# Mutating a nanobody against a bacterial integrase

The target was a bacterial integrase, possibly a single domain of it: MKHKVKWTKRCEDGIKREVRVEITRGGLKWQFKRADEDRWDYDSQPTEEEWTTLEEILNLRARRGKGLTMQEAVRRQRRLG

The starting nanobody, numbered sequentially along its chain, was: DVQLVESGGGLVNPGGSLRLSCAASGRTFSIGSTGWFRQAPGKEREFVVAINRKDISMDAVSLEGRFTISRDNAKNTVYLQINSLRPEDTAVYYCASADSSRILLGIYPEDYDYWGQGTLVTVSS

Modelled complex:
């Protein structure tokens, strides 16, 4: 069972940064990509803004019935940080 | 308390491009997020793309990156750039905005508080 979330941020230098999160029962897999780079970054930790963005997206989806367990899992991973 | 007016729709050829505008008026300081939706004849209103106050944006994967949102805060205007237009892109396009108390990138119409009247885009063959 996998759930995927993605978004794009236009950074202060004007370059777009794509964020992808794969959410499973085993945890979260974060991936980042700047538009001016060739490769995806699998190693960096998410920023506080990125955690907040993920939690807000999942909160909206929880109003549709199935998001509570994902919200709890994401909050736990954020605390382990 | 917020009014949204879309403009820029029209008839375009396949492969063309179009830029839609969503001008906001009223208590615009309360707008946190703006999204674009579309509704083709006989179909439900479909999410296209959204942007929040921090320039975080999210698009529908099925649209293959052909739709780009941008914001001009000085004009209280949000734009939708549509590239590589196809006949299936024919729809009424709506902009929608959400209360600034949330950092919101909702993909559902009920996530949004204010709606424009829509602008028609027709892609001919």
């Amino acid at each position: 069972m996998k759930h995927k979330v993605k978004w794009t941020k236009r950074c202060e230098d004007g370059i777009k940064r794509e964020v992808r999160v794969e959410i499973t029962r085993g945890g979260l897999k974060w991936q980042f990509k700047r538009a001016d780079e060739d490769r995806w970054d699998y190693d960096s930790q998410p920023t506080e803004e990125e955690w907040t963005t993920l939690e807000e997206i999942l909160n909206l989806r929880a109003r549709r019935g199935k998001g509570l367990t994902m919200q709890e899992a994401v909050r736990r991973q954020r605390r382990l940080g | 308390d917020v009014q949204l007016v879309e403009s820029g729709g029209g008839l375009v050829n396949p492969g063309g491009s179009l830029r839609l505008s969503c001008a906001a008026s009223g208590r615009t300081f309360s707008i946190g997020s703006t999204g674009w939706f579309r509704q083709a004849p006989g179909k439900e209103r479909e999410f296209v793309v959204a942007i929040n106050r921090k320039d975080i944006s999210m698009d529908a994967v099925s649209l293959e990156g052909r739709f780009t949102i941008s914001r001009d805060n000085a004009k209280n205007t949000v734009y939708l750039q549509i590239n590589s237009l196809r006949p299936e892109d024919t729809a009424v396009y709506y902009c929608a905005s959400a209360d600034s108390s949330r950092i919101l990138l909702g993909i559902y119409p009920e996530d949004y508080d204010y709606w424009g009247q829509g602008t028609l885009v027709t892609v001919s063959s």

Every structure and binding outcome here was computed, and none was measured.

## Variant 1: p.Ile56Asp + p.Asp59Glu

In the binder's CDR2, Ile56 rested against target Trp7, Lys9, Glu49 and Thr53, while Asp59 formed a salt bridge with target Lys6. After these mutations, predicted affinity was lower, and the starting design was kept. The complex could not be modelled reliably. A carboxylate beside Trp7 and Glu49 probably suited the site poorly, though the longer Glu59 may have contributed.

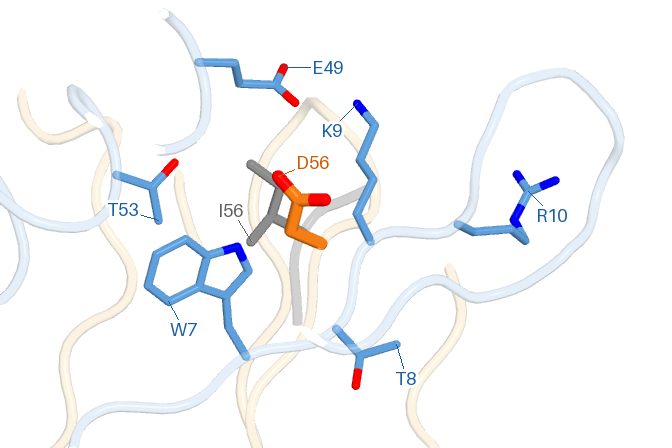
Close-up of p.Ile56Asp laid onto the earlier pose near target Trp7, Lys9, Glu49 and Thr53, with the old side chain gray, the new one orange and target residues blue. These views use one predicted model apiece and draw its polar contacts as dashes; only those that persist from model to model count as bonds in the text.

## Variant 2: p.Leu105Phe + p.Gly106Ser

In CDR3, Leu105 only grazed the target's helical residues Thr53, Ile57 and Leu60, and Gly106 brushed Leu60. With these mutations, the predicted interaction was greatly reinforced, and both were carried forward.

Phe105 lightly touched Leu60, as did Ser106, which also neared Arg63. Elsewhere, binder Met58 gained contact with target Ile57, while binder Ile103 and Leu104 lost their packing against Glu56 and Leu60, respectively. The loops may have resettled, but these contacts did not explain so large a gain.

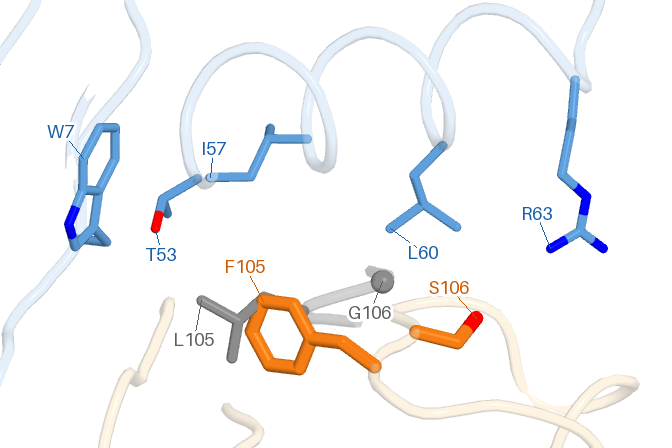
The site of p.Leu105Phe + p.Gly106Ser, with target Thr53, Ile57, Leu60 and Arg63.

## Variant 3: p.Ile56Val + p.Phe105Tyr

Binder Ile56 sat against Trp7 and its neighbours, and Phe105 skimmed Leu60. This variant was predicted to perform far worse than the best design so far and was dropped. No dependable binding mode emerged. Both changes were small, one methylene removed and one hydroxyl added, suggesting that at least one site was particular about fit.

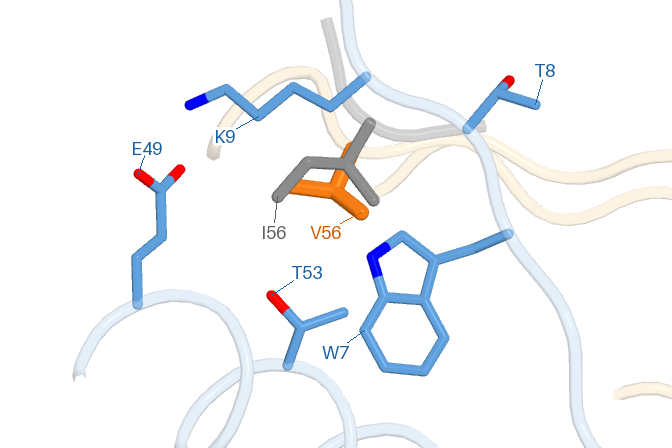
Close-up of p.Ile56Val among target Trp7, Lys9, Glu49 and Thr53.

## Variant 4: p.Ser57Leu + p.Asp59Tyr

Binder Ser57 paired backbone to backbone with Thr8 in a target strand, and Asp59 bridged to Lys6. With these mutations in place, the target was predicted to be engaged far less well, and neither was kept. The binder's position was uncertain. Tyrosine removed the charge facing Lys6, and leucine may have crowded the strand pairing.

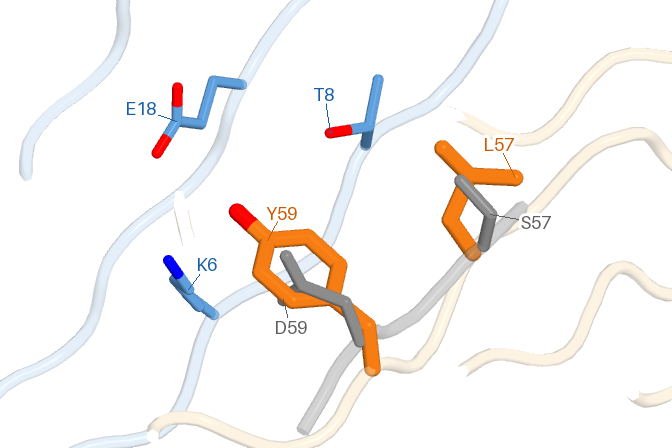
The p.Ser57Leu + p.Asp59Tyr variant laid onto the earlier pose beside target Lys6 and Thr8.

## Variant 5: p.Ile56Asn + p.Tyr108Asp

Binder Ile56 leaned on the Trp7 patch, and Tyr108, in CDR3, lay against target Leu60 and Arg64. Predicted affinity decreased sharply relative to the best design so far, which stood. No trustworthy complex was obtained. Aspartate might have complemented Arg64, but both replacements gave up nonpolar surface, which probably mattered more.

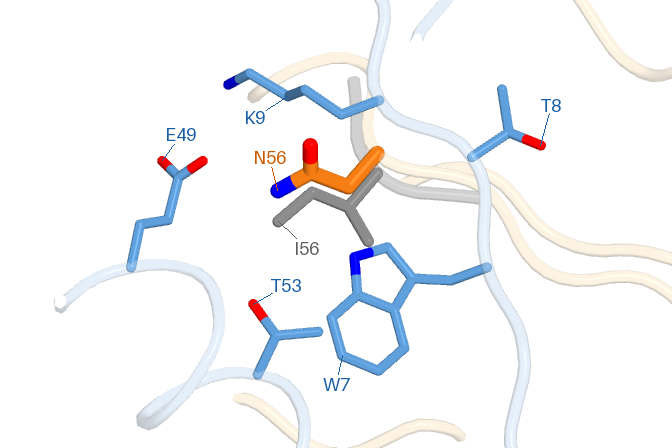
The p.Ile56Asn mutation overlaid on the earlier pose near target Trp7, Lys9, Glu49 and Thr53.

## Variant 6: p.Asp59Asn + p.Tyr108Asn + p.Asp111Ser

Binder Asp59 and Asp111 formed salt bridges with target Lys6 and Arg63, respectively, and Tyr108 covered Leu60 and Arg64. After these mutations, predicted affinity was much lower, and they were discarded. The docking was unresolved. Neutralizing acids that faced basic residues and removing an aromatic ring could each have been costly.

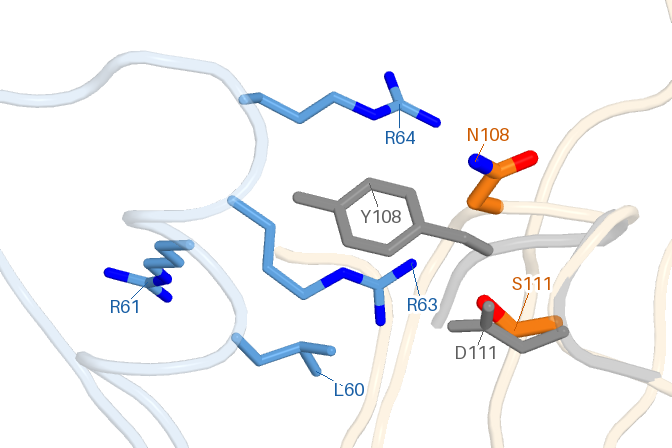
The p.Tyr108Asn and p.Asp111Ser mutations on the earlier pose, with target Leu60, Arg63 and Arg64.

## Variant 7: p.Ile56Tyr + p.Asp59Glu

Binder Ile56 nestled among Trp7, Lys9, Glu49 and Thr53, with Asp59 paired to Lys6. The mutations severely undermined the predicted interaction and were not retained. The binder could not be placed with confidence. Tyrosine may have been too bulky between the target's strand and helix, although Glu59 again confounded the comparison.

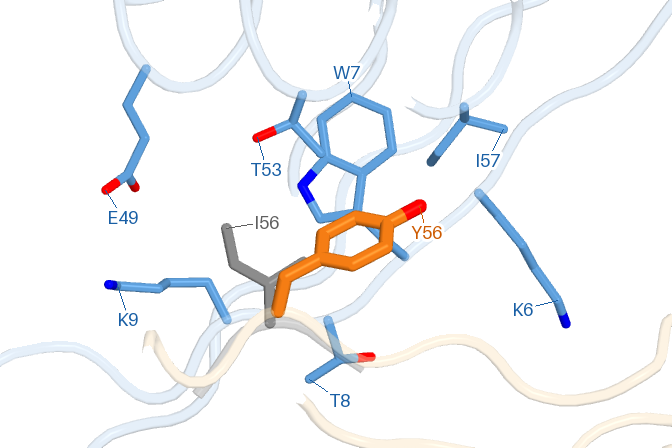
Overlay of p.Ile56Tyr on the earlier pose, with target Trp7, Lys9, Glu49 and Thr53.

## Variant 8: p.Asp55Tyr + p.Asp59Glu

In CDR2, Asp55 held target Arg10 through a backbone hydrogen bond, close packing and a salt bridge, while Asp59 engaged Lys6. Predicted performance fell far below that of the best design so far, which was kept. No reliable arrangement was found. Tyrosine could not supply the charge facing Arg10, but Glu59 also remained a suspect.

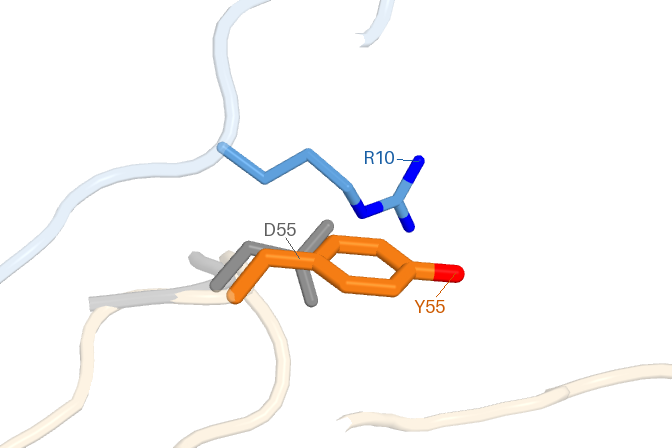
The p.Asp55Tyr mutation laid onto the earlier pose next to target Arg10.

## Variant 9: p.Lys54Ser + p.Ile56Tyr + p.Asp111Ser

Binder Lys54 made a backbone hydrogen bond to target Lys9, Ile56 contacted the Trp7 patch, and Asp111 paired with Arg63. With these mutations in place, predicted engagement was far poorer, and all were dropped. The modelled orientation was uncertain. Serine could in principle preserve a backbone bond, so bulk at 56 or lost charge at 111 seemed likelier causes.

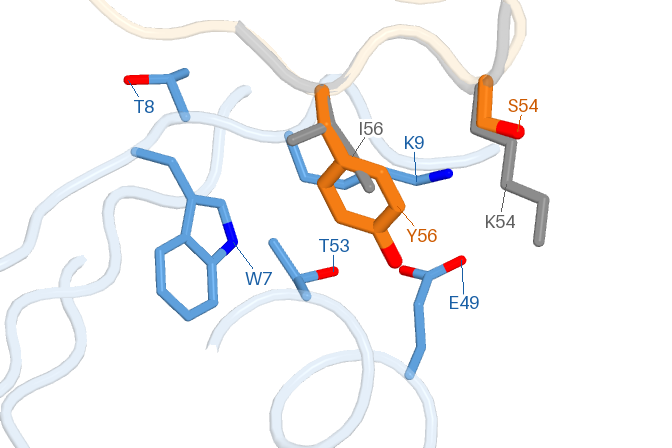
The p.Ile56Tyr and p.Lys54Ser mutations on the earlier pose, near target Trp7, Thr8 and Lys9.

## Variant 10: p.Met58Tyr + p.Ser100Lys

Met58, in CDR2, rested on target Ile57, whereas Ser100, in CDR3, had no persistent contact with the target. Predicted affinity increased relative to the best design so far, and both mutations were carried forward.

Tyr58 kept the Ile57 contact and added a hydrogen bond to target Arg61, while Lys100 made no lasting contact. A ring with a polar tip suits a hydrophobic residue bordered by an arginine, so Tyr58 was the plausible contributor, though it was not tested alone.

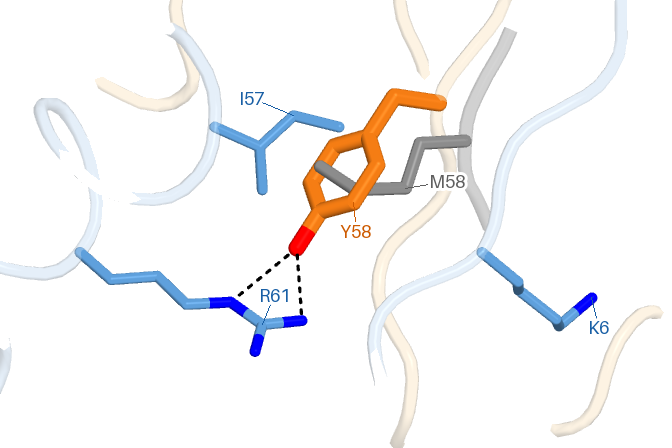
Close-up of p.Met58Tyr with target Ile57 and Arg61.

## Variant 11: p.Ile56Arg + p.Ser57Val

Binder Ile56 now touched Trp7, Lys9 and Glu49, and Ser57 was hydrogen-bonded to the Thr8 backbone. After these mutations, predicted affinity was far lower, and neither was kept. No convincing complex formed in the model. Arginine might have paired with Glu49, but it brought a long cation close to Lys9, while valine removed a hydroxyl beside the strand.

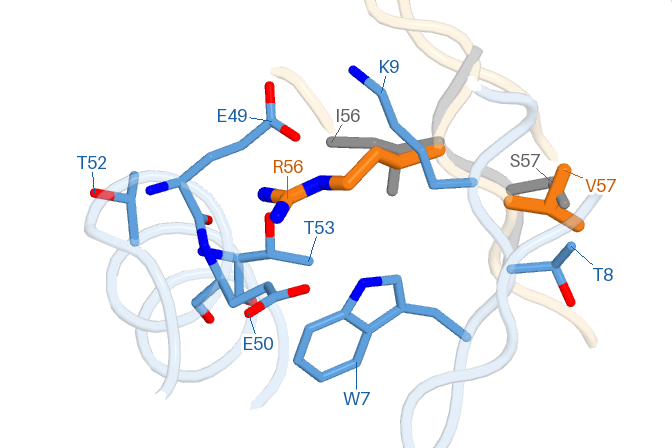
The p.Ile56Arg + p.Ser57Val variant on the earlier pose, with target Trp7, Thr8, Lys9 and Glu49.

## Variant 12: p.Ile107Tyr + p.Tyr108Gln

Binder Ile107 leaned on target Leu60. Tyr108 lay across Leu60, Arg63 and Arg64 and hydrogen-bonded to the Leu60 backbone. The mutations greatly weakened the predicted interaction and were rejected. The binding geometry was indeterminate. Glutamine probably could not replace the ring's broad surface, and a tyrosine at 107 may not have fitted.

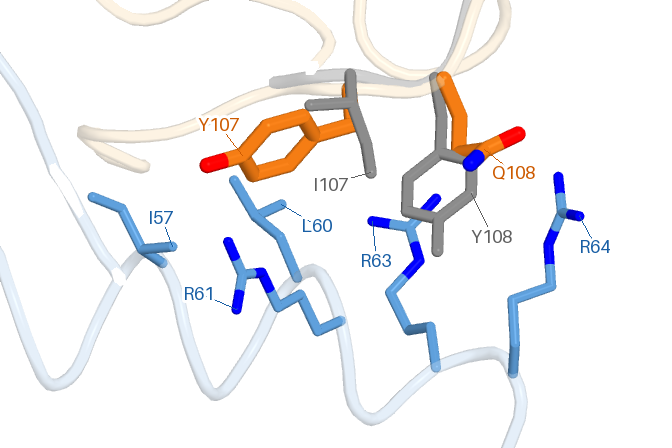
Overlay of p.Ile107Tyr + p.Tyr108Gln on the earlier pose, with target Leu60, Arg63 and Arg64.

## Variant 13: p.Phe105Thr + p.Ile107Val

By this stage binder Phe105 sat firmly against target Ile57 and Leu60, with Ile107 also on Leu60. The variant was predicted to perform far worse than the best design so far and was set aside. Its placement was unreliable. Both mutations shrank side chains over the same hydrophobic patch, probably leaving it poorly covered.

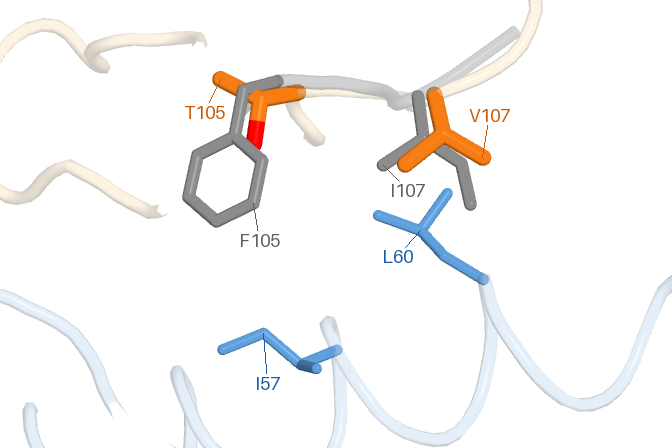
The p.Phe105Thr + p.Ile107Val variant laid onto the earlier pose at target Ile57 and Leu60.

## Variant 14: p.Ile56Asn + p.Phe105Gly

Binder Ile56 met Trp7, Lys9 and Glu49, and Phe105 covered Ile57 and Leu60. With these mutations in place, the target was predicted to be held far less well, and they were dropped. No settled binding mode appeared, plausibly because both loops lost a hydrophobic contact at once.

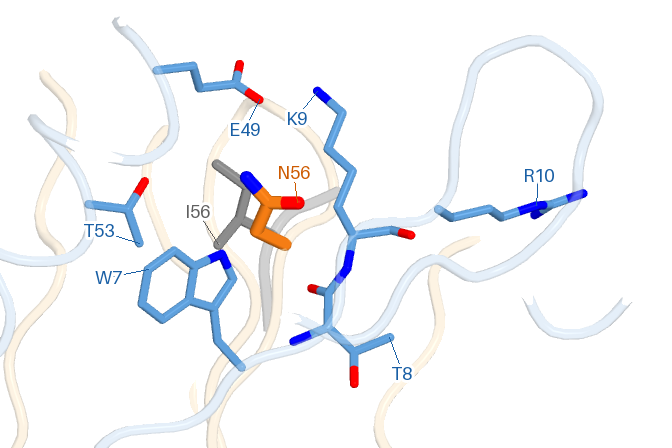
The p.Ile56Asn mutation on the earlier pose, beside target Trp7, Lys9 and Glu49.

## Variant 15: p.Ile56Arg + p.Tyr58Leu + p.Phe105Leu

Binder Ile56 adjoined Trp7, Tyr58 contacted Ile57 and Arg61, and Phe105 spanned Ile57 and Leu60. Predicted affinity decreased steeply, leaving the best design so far unchanged. The complex was poorly defined. Leu58 could not hydrogen-bond to Arg61, and Arg56 put charge in a packing site. Leu105 had allowed a complex in the starting design, so it seemed an unlikely sole cause.

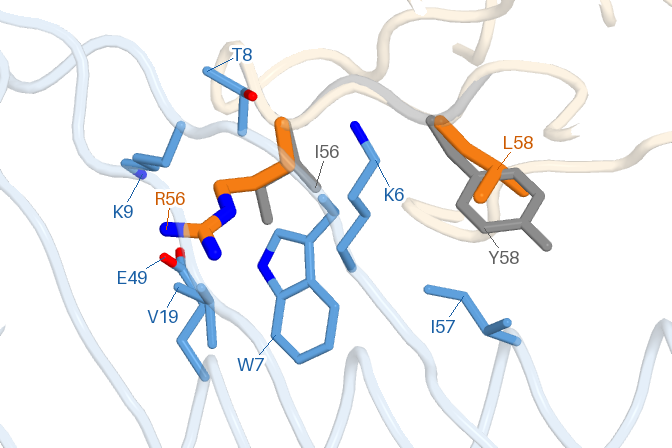
The p.Ile56Arg and p.Tyr58Leu mutations over the earlier pose, with target Trp7, Lys9, Glu49 and Ile57.

## Variant 16: p.Asp59Asn + p.Phe105Ser + p.Ser106Asn

Binder Asp59 now only brushed Lys6, and Ser106 only grazed Leu60 and Arg63, whereas Phe105 pressed against Ile57 and Leu60. After these mutations, predicted affinity was much lower, and none was retained. The model gave no credible docking. Losing the phenyl ring, the only substantial contact among them, was the most likely explanation.

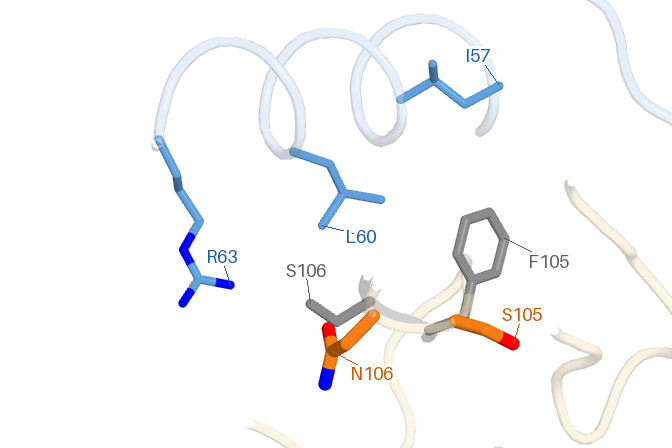
Close-up of p.Phe105Ser and p.Ser106Asn with target Ile57, Leu60 and Arg63.

## Variant 17: p.Leu104Phe + p.Ile107Val + p.Pro109Asp

In CDR3, Leu104 hardly reached target Glu56, Ile107 rested on Leu60, and Pro109 made no lasting contact. With these mutations, the predicted interaction was reinforced, and all were carried forward.

Phe104 settled against target Thr53 and Glu56. Val107 only skimmed Leu60, Asp109 had no stable partner, and binder Ile56 lost its packing against Lys9. The larger ring probably helped by covering more of the helix, although no mutation was isolated. Val107 was tolerated here, which pointed toward Thr105 as the problem in variant 13.

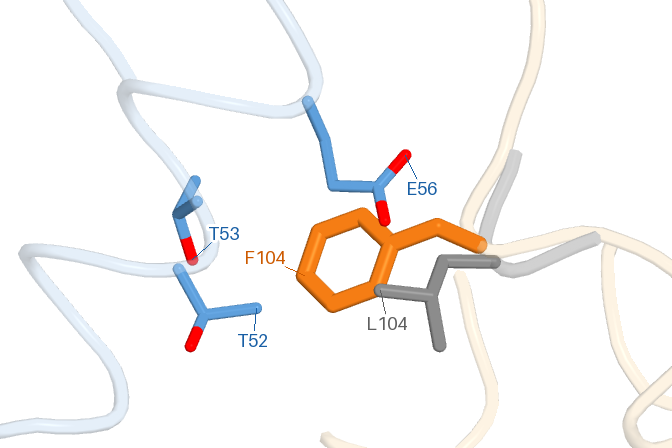
Close-up of p.Leu104Phe with target Thr52, Thr53 and Glu56.

## Variant 18: p.Tyr108Phe + p.Asp111Glu

Binder Tyr108 hydrogen-bonded to the Leu60 backbone and lay over Leu60, Arg63 and Arg64, while Asp111 bridged to Arg63. This variant was predicted to perform far worse than the best design so far and was discarded.

Glu111 preserved the salt bridge, and Phe108 still lay against both arginines, but the hydrogen bond and packing with Leu60 were gone. This suggested that the tyrosine hydroxyl anchored the ring, though a cost from the longer acid could not be excluded.

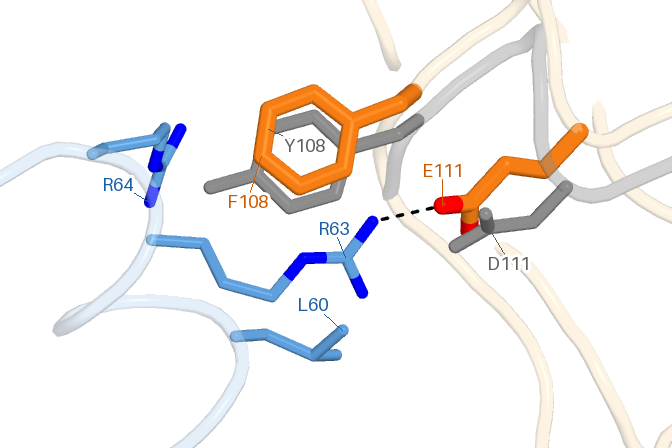
The site of p.Tyr108Phe + p.Asp111Glu, with target Leu60, Arg63 and Arg64.

## Variant 19: p.Phe105Val + p.Tyr108Gln

Binder Phe105 covered Ile57 and Leu60, and Tyr108 extended that coverage to Arg63 and Arg64. With these mutations in place, predicted engagement was far weaker, and neither was kept. The binder found no well-supported position, probably because the smaller side chains left too much of the helix uncovered.

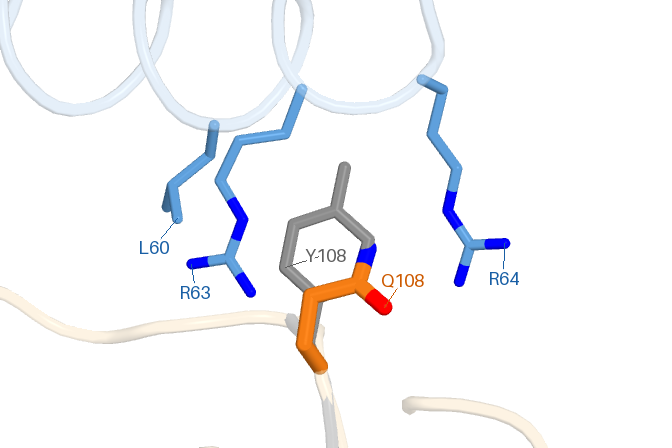
The p.Tyr108Gln mutation laid onto the earlier pose near target Leu60, Arg63 and Arg64.

## The final design and what the target wanted

The best design overall was variant 17, which carried p.Met58Tyr + p.Ser100Lys + p.Leu104Phe + p.Leu105Phe + p.Gly106Ser + p.Ile107Val + p.Pro109Asp. Its interface was modelled with confidence, and it was predicted to bind far better than the starting design.

Its sequence was: DVQLVESGGGLVNPGGSLRLSCAASGRTFSIGSTGWFRQAPGKEREFVVAINRKDISYDAVSLEGRFTISRDNAKNTVYLQINSLRPEDTAVYYCASADKSRIFFSVYDEDYDYWGQGTLVTVSS

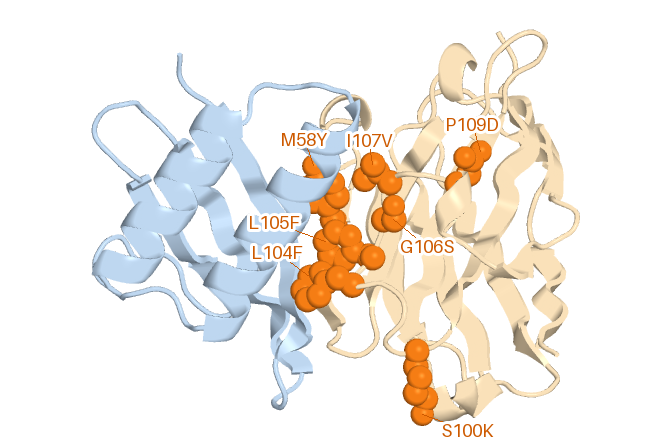
The whole final complex, with the target pale blue, the binder pale orange and side chains that differ from the start as orange spheres.

Along the target's strand, the predictions favored preserving the backbone hydrogen bonds from binder Lys54, Asp55 and Ser57 to Lys9, Arg10 and Thr8, respectively. They also favored isoleucine at binder position 56, against Trp7 and Glu49. Every variant with a smaller, larger, polar or charged residue there fared worse, as did every variant that changed Asp59, although the latter's salt bridge had faded by the end.

On the target's helical face, the predictions favored aromatic side chains: binder Phe104 over Thr53 and Glu56, Phe105 over Ile57 and Leu60, and tyrosines at 58 and 108, able to hydrogen-bond to Arg61 and the Leu60 backbone. Acidic residues at binder positions 110 and 111 complemented Arg63.

Because mutations always came in groups, these preferences remained inferences. Taken together, the predictions argued against replacing Ile56, crowding the strand pairing, shrinking the rings over the helix, removing the tyrosine hydroxyls or neutralizing the acid at 111.